User: Which surface does this nanobody cover on its target, a DUF2171 domain-containing protein from Acinetobacter?

Target: MTTINVENIKSHADVIASCGTKVGEVDHLQGSDQIKLTKHGDGHHHLIPVSWVGEITDNKIVLTKDSQEVKDTWVEV

Starting nanobody: EVQLVESGGGLVQPGGSLRLSCAASGFSLKYAGLSWVRQAPGKGLEWIGTIYILGKTHYNPSLKSLVTISRDNSKNTLYLQMNSLRAEDTATYYCAANTYLYDYSSGYSADYWGQGTTVTVSS

This is the structural model for those sequences.
């Protein structure tokens, strides 16, 4: 069980799926339980839940889900 | 500047075991998804397995009972343990790393590949 301190979720941090694929960068924490990712090359922002975060270290946010699971279930905004 | 260098290949008798190593330089393995892939002579690439950043492993079902993937982040090295080797395991074995790709459209893409190490299983 990993306890995540949401204060450590910083703007511009790399967001990396469990498989090693970068899925985005943090734009900001939205509410208490969502992370909004910066707009990337396809012109869209995405929201992911804080509950997907497995580890925060070295200004990187590592998710417990692989990139396919992330892409299949993240919310496009 | 990023390099992956495989080692530990060679000649081994059928039924034998072998551990391959893949040493990384120019980046940290702890933020990478890491895979082993092999290519038998005259054949295409065959995925062996992948270890994810948080330690979960996934294996080709046909090879699962014969192989174990591990890594040592303090040595920046990935390992492949192979047991009960057979002639059909003769191949060049490659390690591959997904280190910072912003490529969420492909789960099999890898940024870097090693040059390979050759394993020959022969009596």
């Amino acid at each position: 069980m990993t306890t995540i301190n949401v204060e450590n979720i910083k703007s511009h941090a790399d967001v990396i799926a469990s498989c090693g694929t970068k899925v985005g960068e943090v734009d900001h924490l939205q509410g208490s339980d969502q992370i909004k990712l910066t707009k990337h090359g396809d012109g869209h922002h995405h929201l992911i839940p804080v509950s997907w975060v497995g580890e925060i270290t070295d200004n990187k946010i590592v998710l417990t889900k692989d990139s396919q699971e992330v892409k299949d279930t993240w919310v496009e905004v | 500047e990023v390099q992956l260098v495989e080692s530990g290949g060679g000649l081994v008798q059928p039924g034998g075991s072998l551990r391959l190593s893949c040493a990384a330089s120019g980046f940290s393995l702890k933020y990478a998804g890491l895979s082993w892939v092999r290519q038998a002579p005259g054949k295409g690439l065959e995925w062996i397995g992948t270890i994810y950043i948080l330690g979960k492993t996934h294996y080709n079902p046909s090879l699962k009972s014969l192989v174990t993937i591990s890594r040592d982040n303090s040595k920046n090295t990935l390992y492949l343990q192979m047991n009960s080797l057979r002639a059909e395991d003769t191949a060049t074995y490659y390690c591959a790393a997904n280190t910072y790709l912003y490529d969420y459209s492909s789960g099999y893409s890898a940024d870097y590949w090693g040059q390979g190490t050759t394993v020959t299983v022969s009596s």

Advisor: It covers the target's loop from S18 to K22 and nearby strand residues, including K60 and V62. Numbering is sequential along each chain, with no antibody scheme. All structures and binding effects here are computed, and none has been tested experimentally.

User: How does the I53R variant compare in affinity with the starting baseline?

Advisor: It is predicted to fall far short. The binder's I53, in CDR2, rests against target S18, G20 and V62 and shares a backbone hydrogen bond with S18. Arginine yields no reliable pose, perhaps because a long, charged side chain suits this uncharged patch poorly.

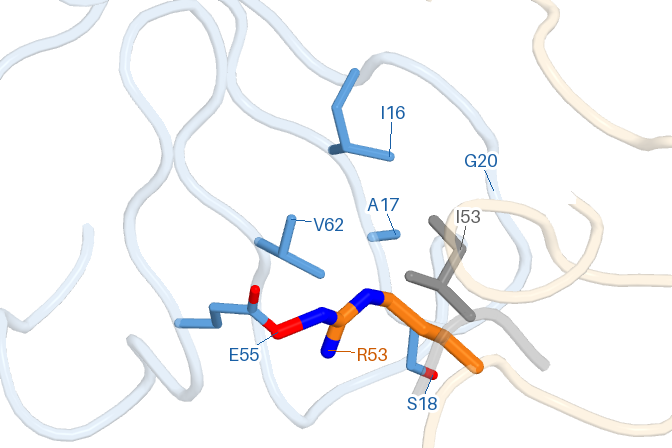
I53R near target S18, G20 and V62, with the old side chain gray, the new one orange and target residues blue. These views use one predicted model apiece and draw its polar contacts as dashes; the text follows the consensus of the predictions, so the two can differ.

User: Is it correct that L54R outperforms the baseline?

Advisor: No, its predicted binding is far worse. The binder's L54, also in CDR2, lies against target V62 and T64. The arginine variant cannot be placed with confidence, which suggests that this nonpolar contact matters.

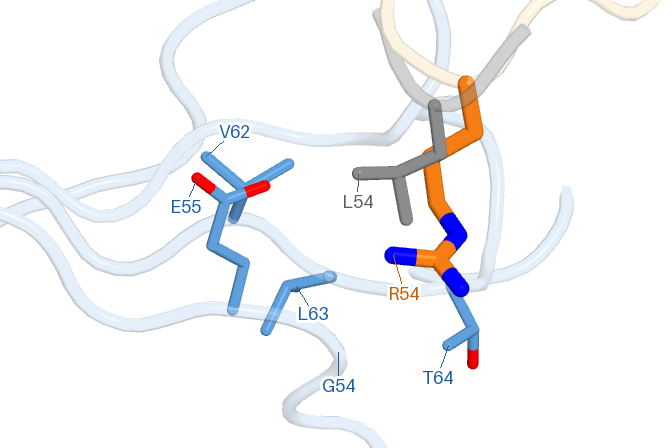
L54R beside target E55, V62 and T64.

User: Tell me plainly whether I53H helps or harms binding.

Advisor: It harms predicted binding badly, leaving the pose uncertain. Histidine's flat, polar ring probably cannot reproduce isoleucine's fit between target S18 and V62.

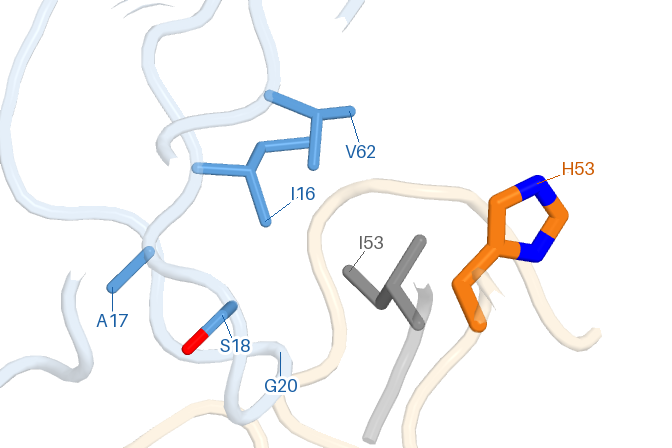
I53H laid onto the baseline pose, near target S18, G20 and V62.

User: What does L54I do to binding?

Advisor: It greatly weakens predicted binding, and no dependable pose emerges. Isoleucine is as hydrophobic as leucine but branches closer to the backbone, so the contact with target V62 and T64 seems to depend on shape too.

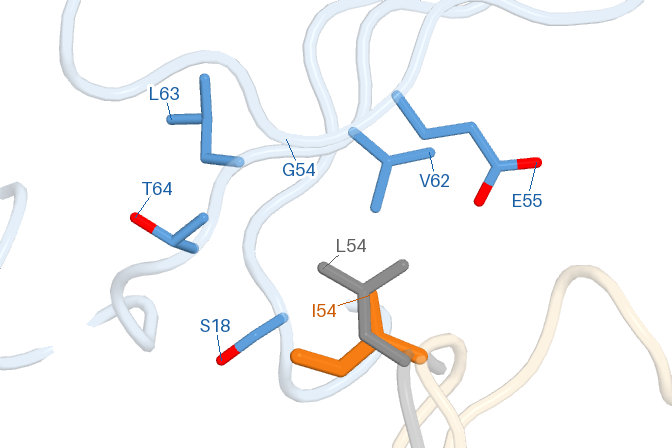
L54I beside target V62, L63 and T64.

User: How does Y31N+D103S compare with the baseline?

Advisor: Its predicted binding is far weaker, with no settled pose. The binder's Y31, in CDR1, hydrogen-bonds to target D58 and leans on that residue and K60, while D103, in CDR3, only grazes target T21. Losing the aromatic ring is a plausible cause, but the edits are not separated.

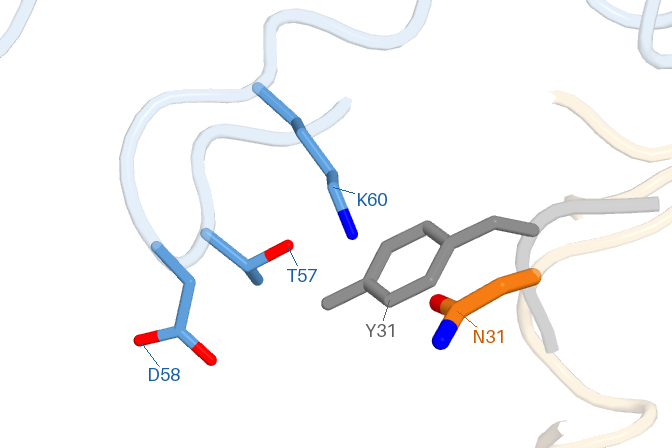
Y31N near target T57, D58 and K60.

User: Is it correct that I53H+G107T beats the baseline?

Advisor: No, it is predicted to do far worse and has no reliable pose. The binder's G107, in CDR3, makes no lasting target contact in the baseline. I53H is already damaging alone, and G107T does not rescue it.

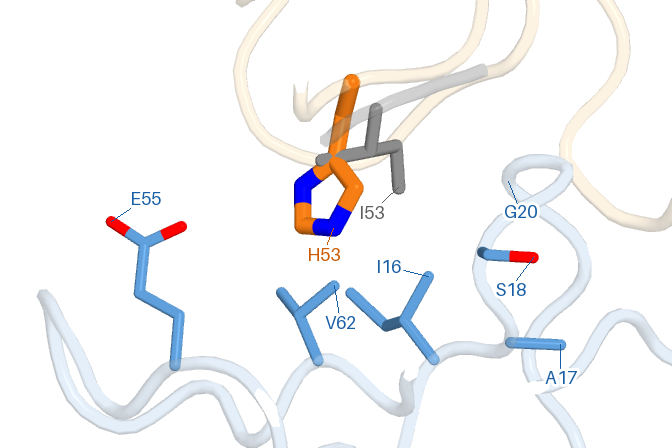
I53H overlaid on the baseline pose, with target S18, E55 and V62.

User: Does L54H+Y104W help or harm?

Advisor: It harms modelled binding severely, and the placement becomes uncertain. A polar ring replaces the leucine against target V62 and T64, while a larger ring replaces the binder's Y104, a CDR3 residue that brushes target T21 and K71. Either edit could be responsible.

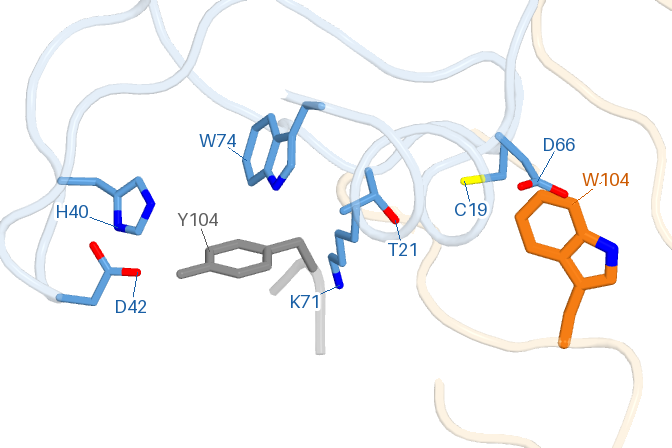
Y104W laid onto the baseline pose, near target T21, K71 and W74.

User: What does Y31W+Y100E do to binding?

Advisor: It sharply weakens predicted binding, leaving no trustworthy pose. Tryptophan lacks the hydroxyl that the binder's Y31 can offer target D58. Glutamate puts a charge in place of CDR3's Y100, which lightly touches target G20 and K22. Their separate effects are unknown.

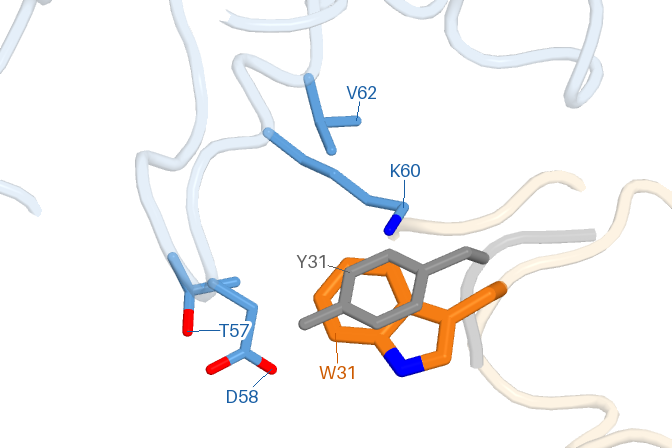
Y31W near target D58, K60 and V62.

User: How does G33W compare in affinity with the baseline?

Advisor: It is expected to fall far below it. The binder's G33, in CDR1, forms a backbone-to-backbone hydrogen bond with target C19. Tryptophan gives no clear pose, probably because such a close approach leaves little room for a bulky ring.

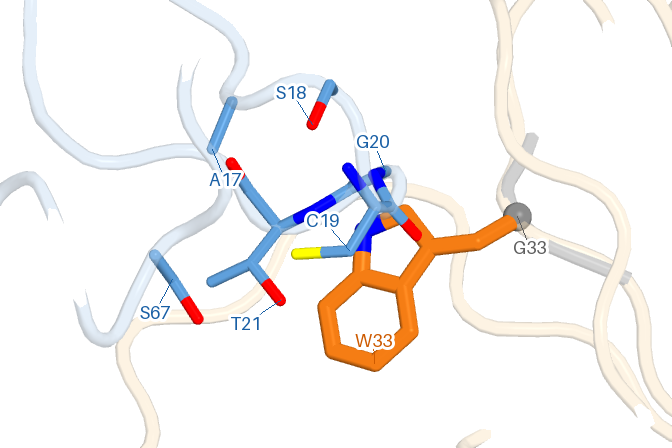
G33W overlaid on the baseline pose, beside target S18, C19 and G20.

User: Is it correct that Y52H outperforms the baseline?

Advisor: No, it is predicted to underperform by a wide margin, with an uncertain pose. The binder's Y52, in CDR2, sits against target S18, C19 and D66 and hydrogen-bonds to D66. The shorter histidine may cover this surface less well.

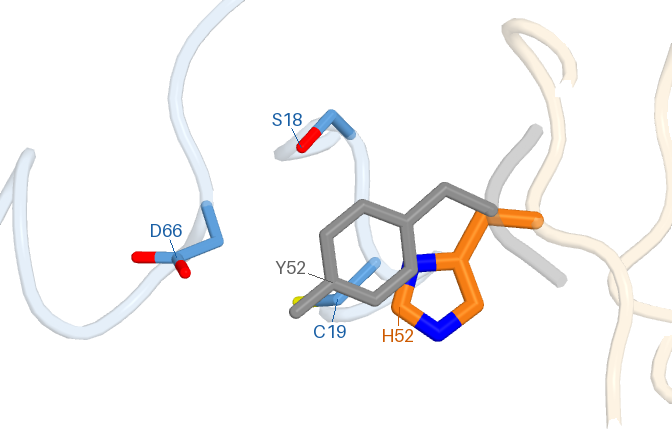
Y52H beside target S18, C19 and D66.

User: Plainly, does I53N help or harm?

Advisor: It harms predicted binding greatly, and no firm pose results. Asparagine is near isoleucine in size but polar, so excess bulk is unlikely to be the only problem for replacements facing target V62.

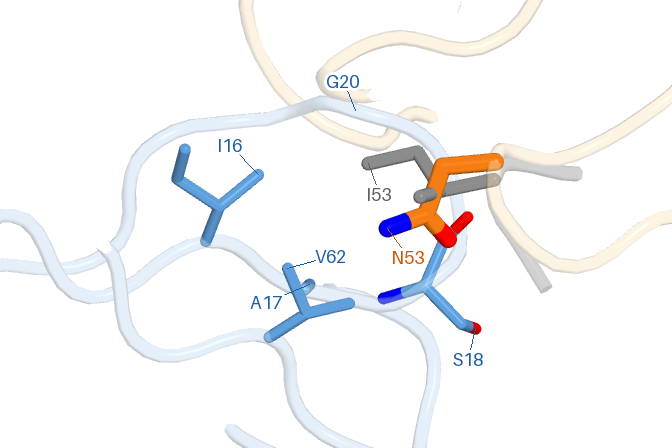
I53N laid onto the baseline pose, near target S18, G20 and V62.

User: What does I53E+G107T do to binding?

Advisor: It makes computed binding far weaker, with no dependable placement. A carboxylate against target S18, G20 and V62 would probably be costly to bury. That fits the other edits of the binder's I53, although a contribution from G107T cannot be excluded.

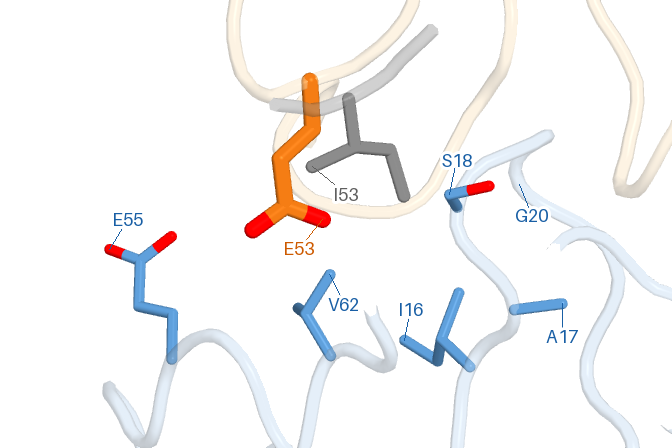
I53E overlaid on the baseline pose, with target S18, E55 and V62.

User: How does A32N compare with the baseline?

Advisor: It is predicted to fall short, and its pose is uncertain. The binder's A32, in CDR1, only skims target G20, so direct contacts explain little. Asparagine might disturb the loop next to the binder's G33.

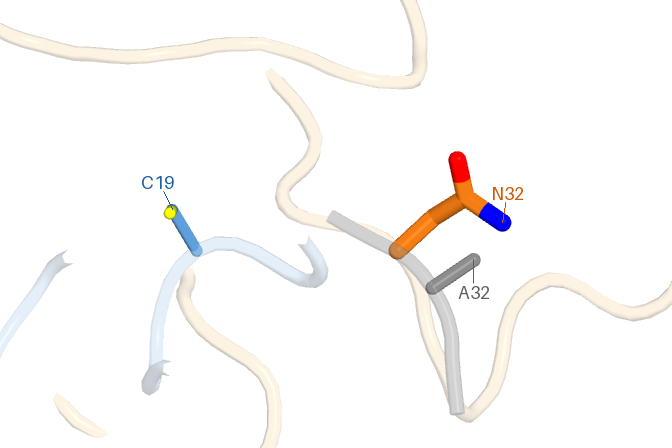
A32N near target C19.

User: Is it correct that N98H outperforms the baseline?

Advisor: Yes, its predicted binding is far better, and it becomes the baseline. The binder's N98, in CDR3, hydrogen-bonds to target T21. Histidine keeps that bond and also presses against G20 and T21, so its ring apparently adds packing while preserving the polar contact. Elsewhere, the binder's L54 gains contact with target G54 and E55, and its Y100 with target K22.

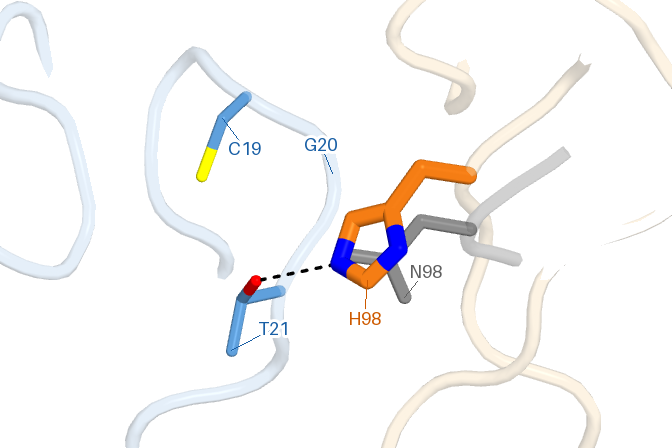
N98H beside target C19, G20 and T21.

User: Tell me whether L29I+K30R helps or harms.

Advisor: It helps predicted binding, and both CDR1 edits join the baseline. Binder position 29 has no steady target contact either way. At position 30, lysine's salt bridge to target D58 gives way to one from arginine to target E55, and the binder's Y31 trades packing against target D58 for I16. Arginine's reach may favor this arrangement, but neither edit can be credited alone.

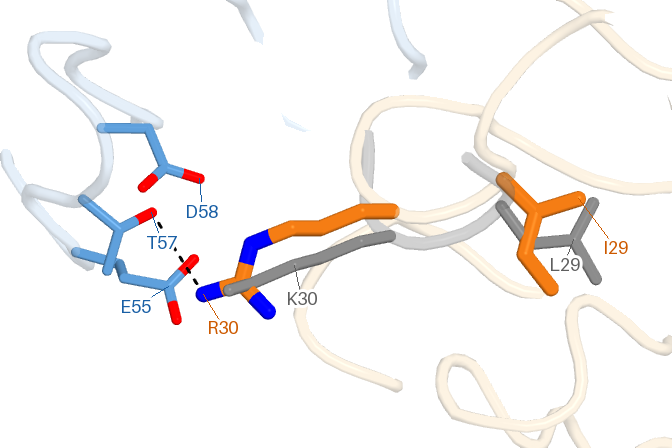
L29I+K30R with target E55, T57 and D58.

User: What does L54K do to binding?

Advisor: It weakens predicted binding drastically, with no reliable pose. The binder's leucine now contacts target G54, E55, V62 and T64. Even with E55 nearby, a flexible, positive side chain seems a poor substitute for that fit.

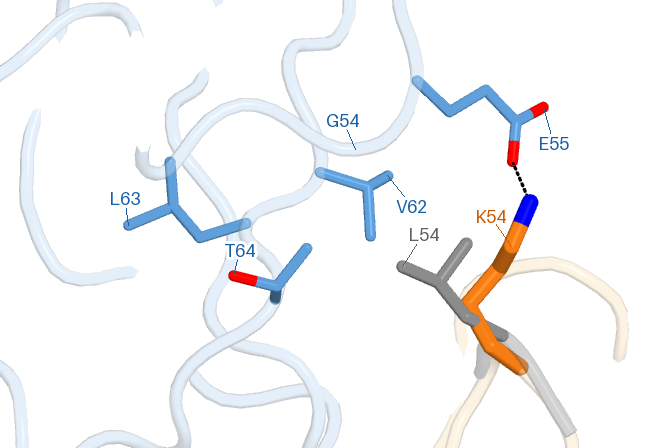
L54K beside target G54, E55, V62 and T64.

User: How does H58D compare in affinity with the baseline?

Advisor: It is predicted to outperform the baseline and is carried forward. Neither histidine nor aspartate at this binder CDR2 position makes a lasting target contact, and the binder's Y52 loses its hydrogen bond and packing with target D66. The contacts do not explain the gain.

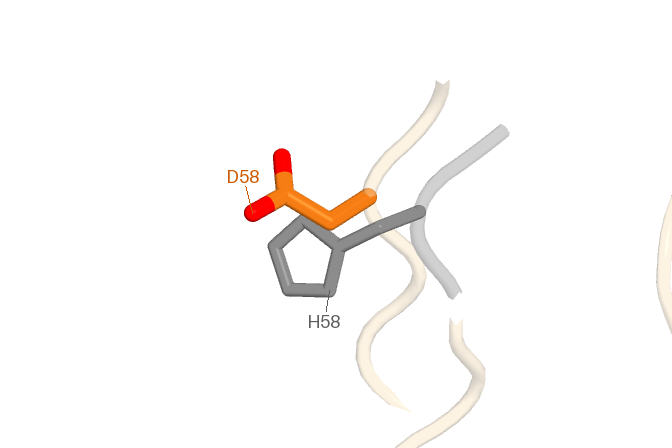
H58D on the binder, with no target residue close enough to be drawn.

User: Is it correct that H98N beats the baseline?

Advisor: No, predicted binding is far worse, so histidine stays. Asparagine hydrogen-bonds to target T21 and the C19 backbone but gives up the ring's packing against C19, G20 and T21. The binder's Y31 and Y100 gain hydrogen bonds to target D58 and K22, respectively, yet both lose contact with target I16, and Y100 loses its bond to target D14. The new hydrogen bonds apparently cannot make up for these losses.

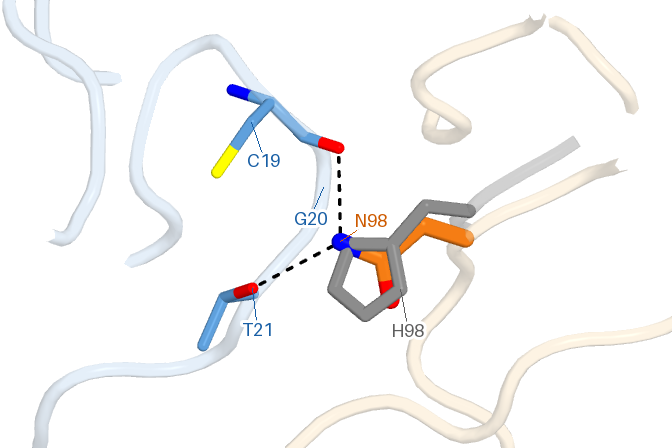
H98N beside target C19, G20 and T21.

User: Does L54W help or harm?

Advisor: It harms predicted binding greatly and is not kept. Tryptophan still touches target G54 and V62 and adds a hydrogen bond to the L63 backbone, but loses E55 and T64. The binder's Y31 also loses its packing against target I16, and Y100 against target K22, suggesting that the large ring shifts the wider interface.

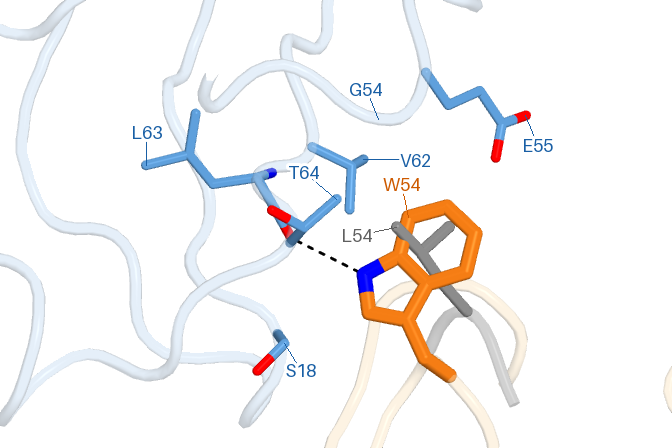
L54W beside target G54, V62 and L63.

User: Which design is best overall?

Advisor: The one carrying L29I+K30R+H58D+N98H. It is predicted to bind far better than the start, and its interface is modelled with confidence.

Final nanobody: EVQLVESGGGLVQPGGSLRLSCAASGFSIRYAGLSWVRQAPGKGLEWIGTIYILGKTDYNPSLKSLVTISRDNSKNTLYLQMNSLRAEDTATYYCAAHTYLYDYSSGYSADYWGQGTTVTVSS

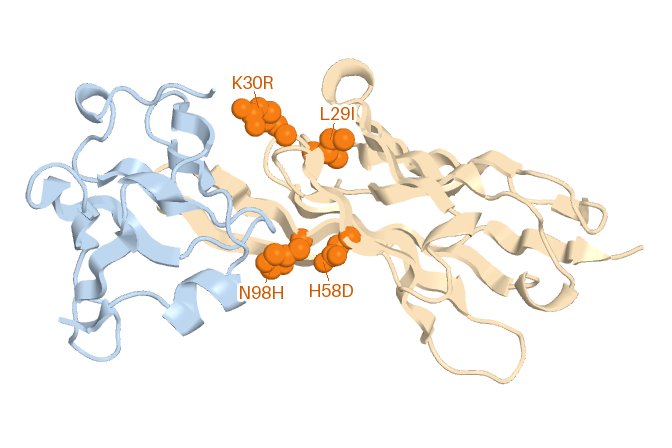
The final complex, with the target pale blue, the binder pale orange and side chains that differ from the start as orange spheres.

User: What does this target want from a binder?

Advisor: The predictions favor a close grip on the target's S18 to K22 loop, much of it through the backbone. The binder's I53, G33 and Y100 pair backbones with target S18, C19 and G20, respectively, while its Y52 covers S18 and C19 and its G107 and S109 hydrogen-bond to K22. Histidine at binder position 98 has the clearest support, combining ring packing with a bond to target T21.

Against target V62, they favor isoleucine at binder position 53 and leucine at 54. Tyrosines at 31 and 100 cover target I16 and K60 and hydrogen-bond to T57 and D14, respectively. The binder's R30, favored together with I29, pairs with target E55, and aspartate at binder position 58 is preferred for reasons that remain unclear.

They argue against charged or polar side chains at binder positions 53 and 54, and even against isoleucine or tryptophan at 54. They also disfavor great bulk at 33, histidine at 52, and asparagine at 32 or 98.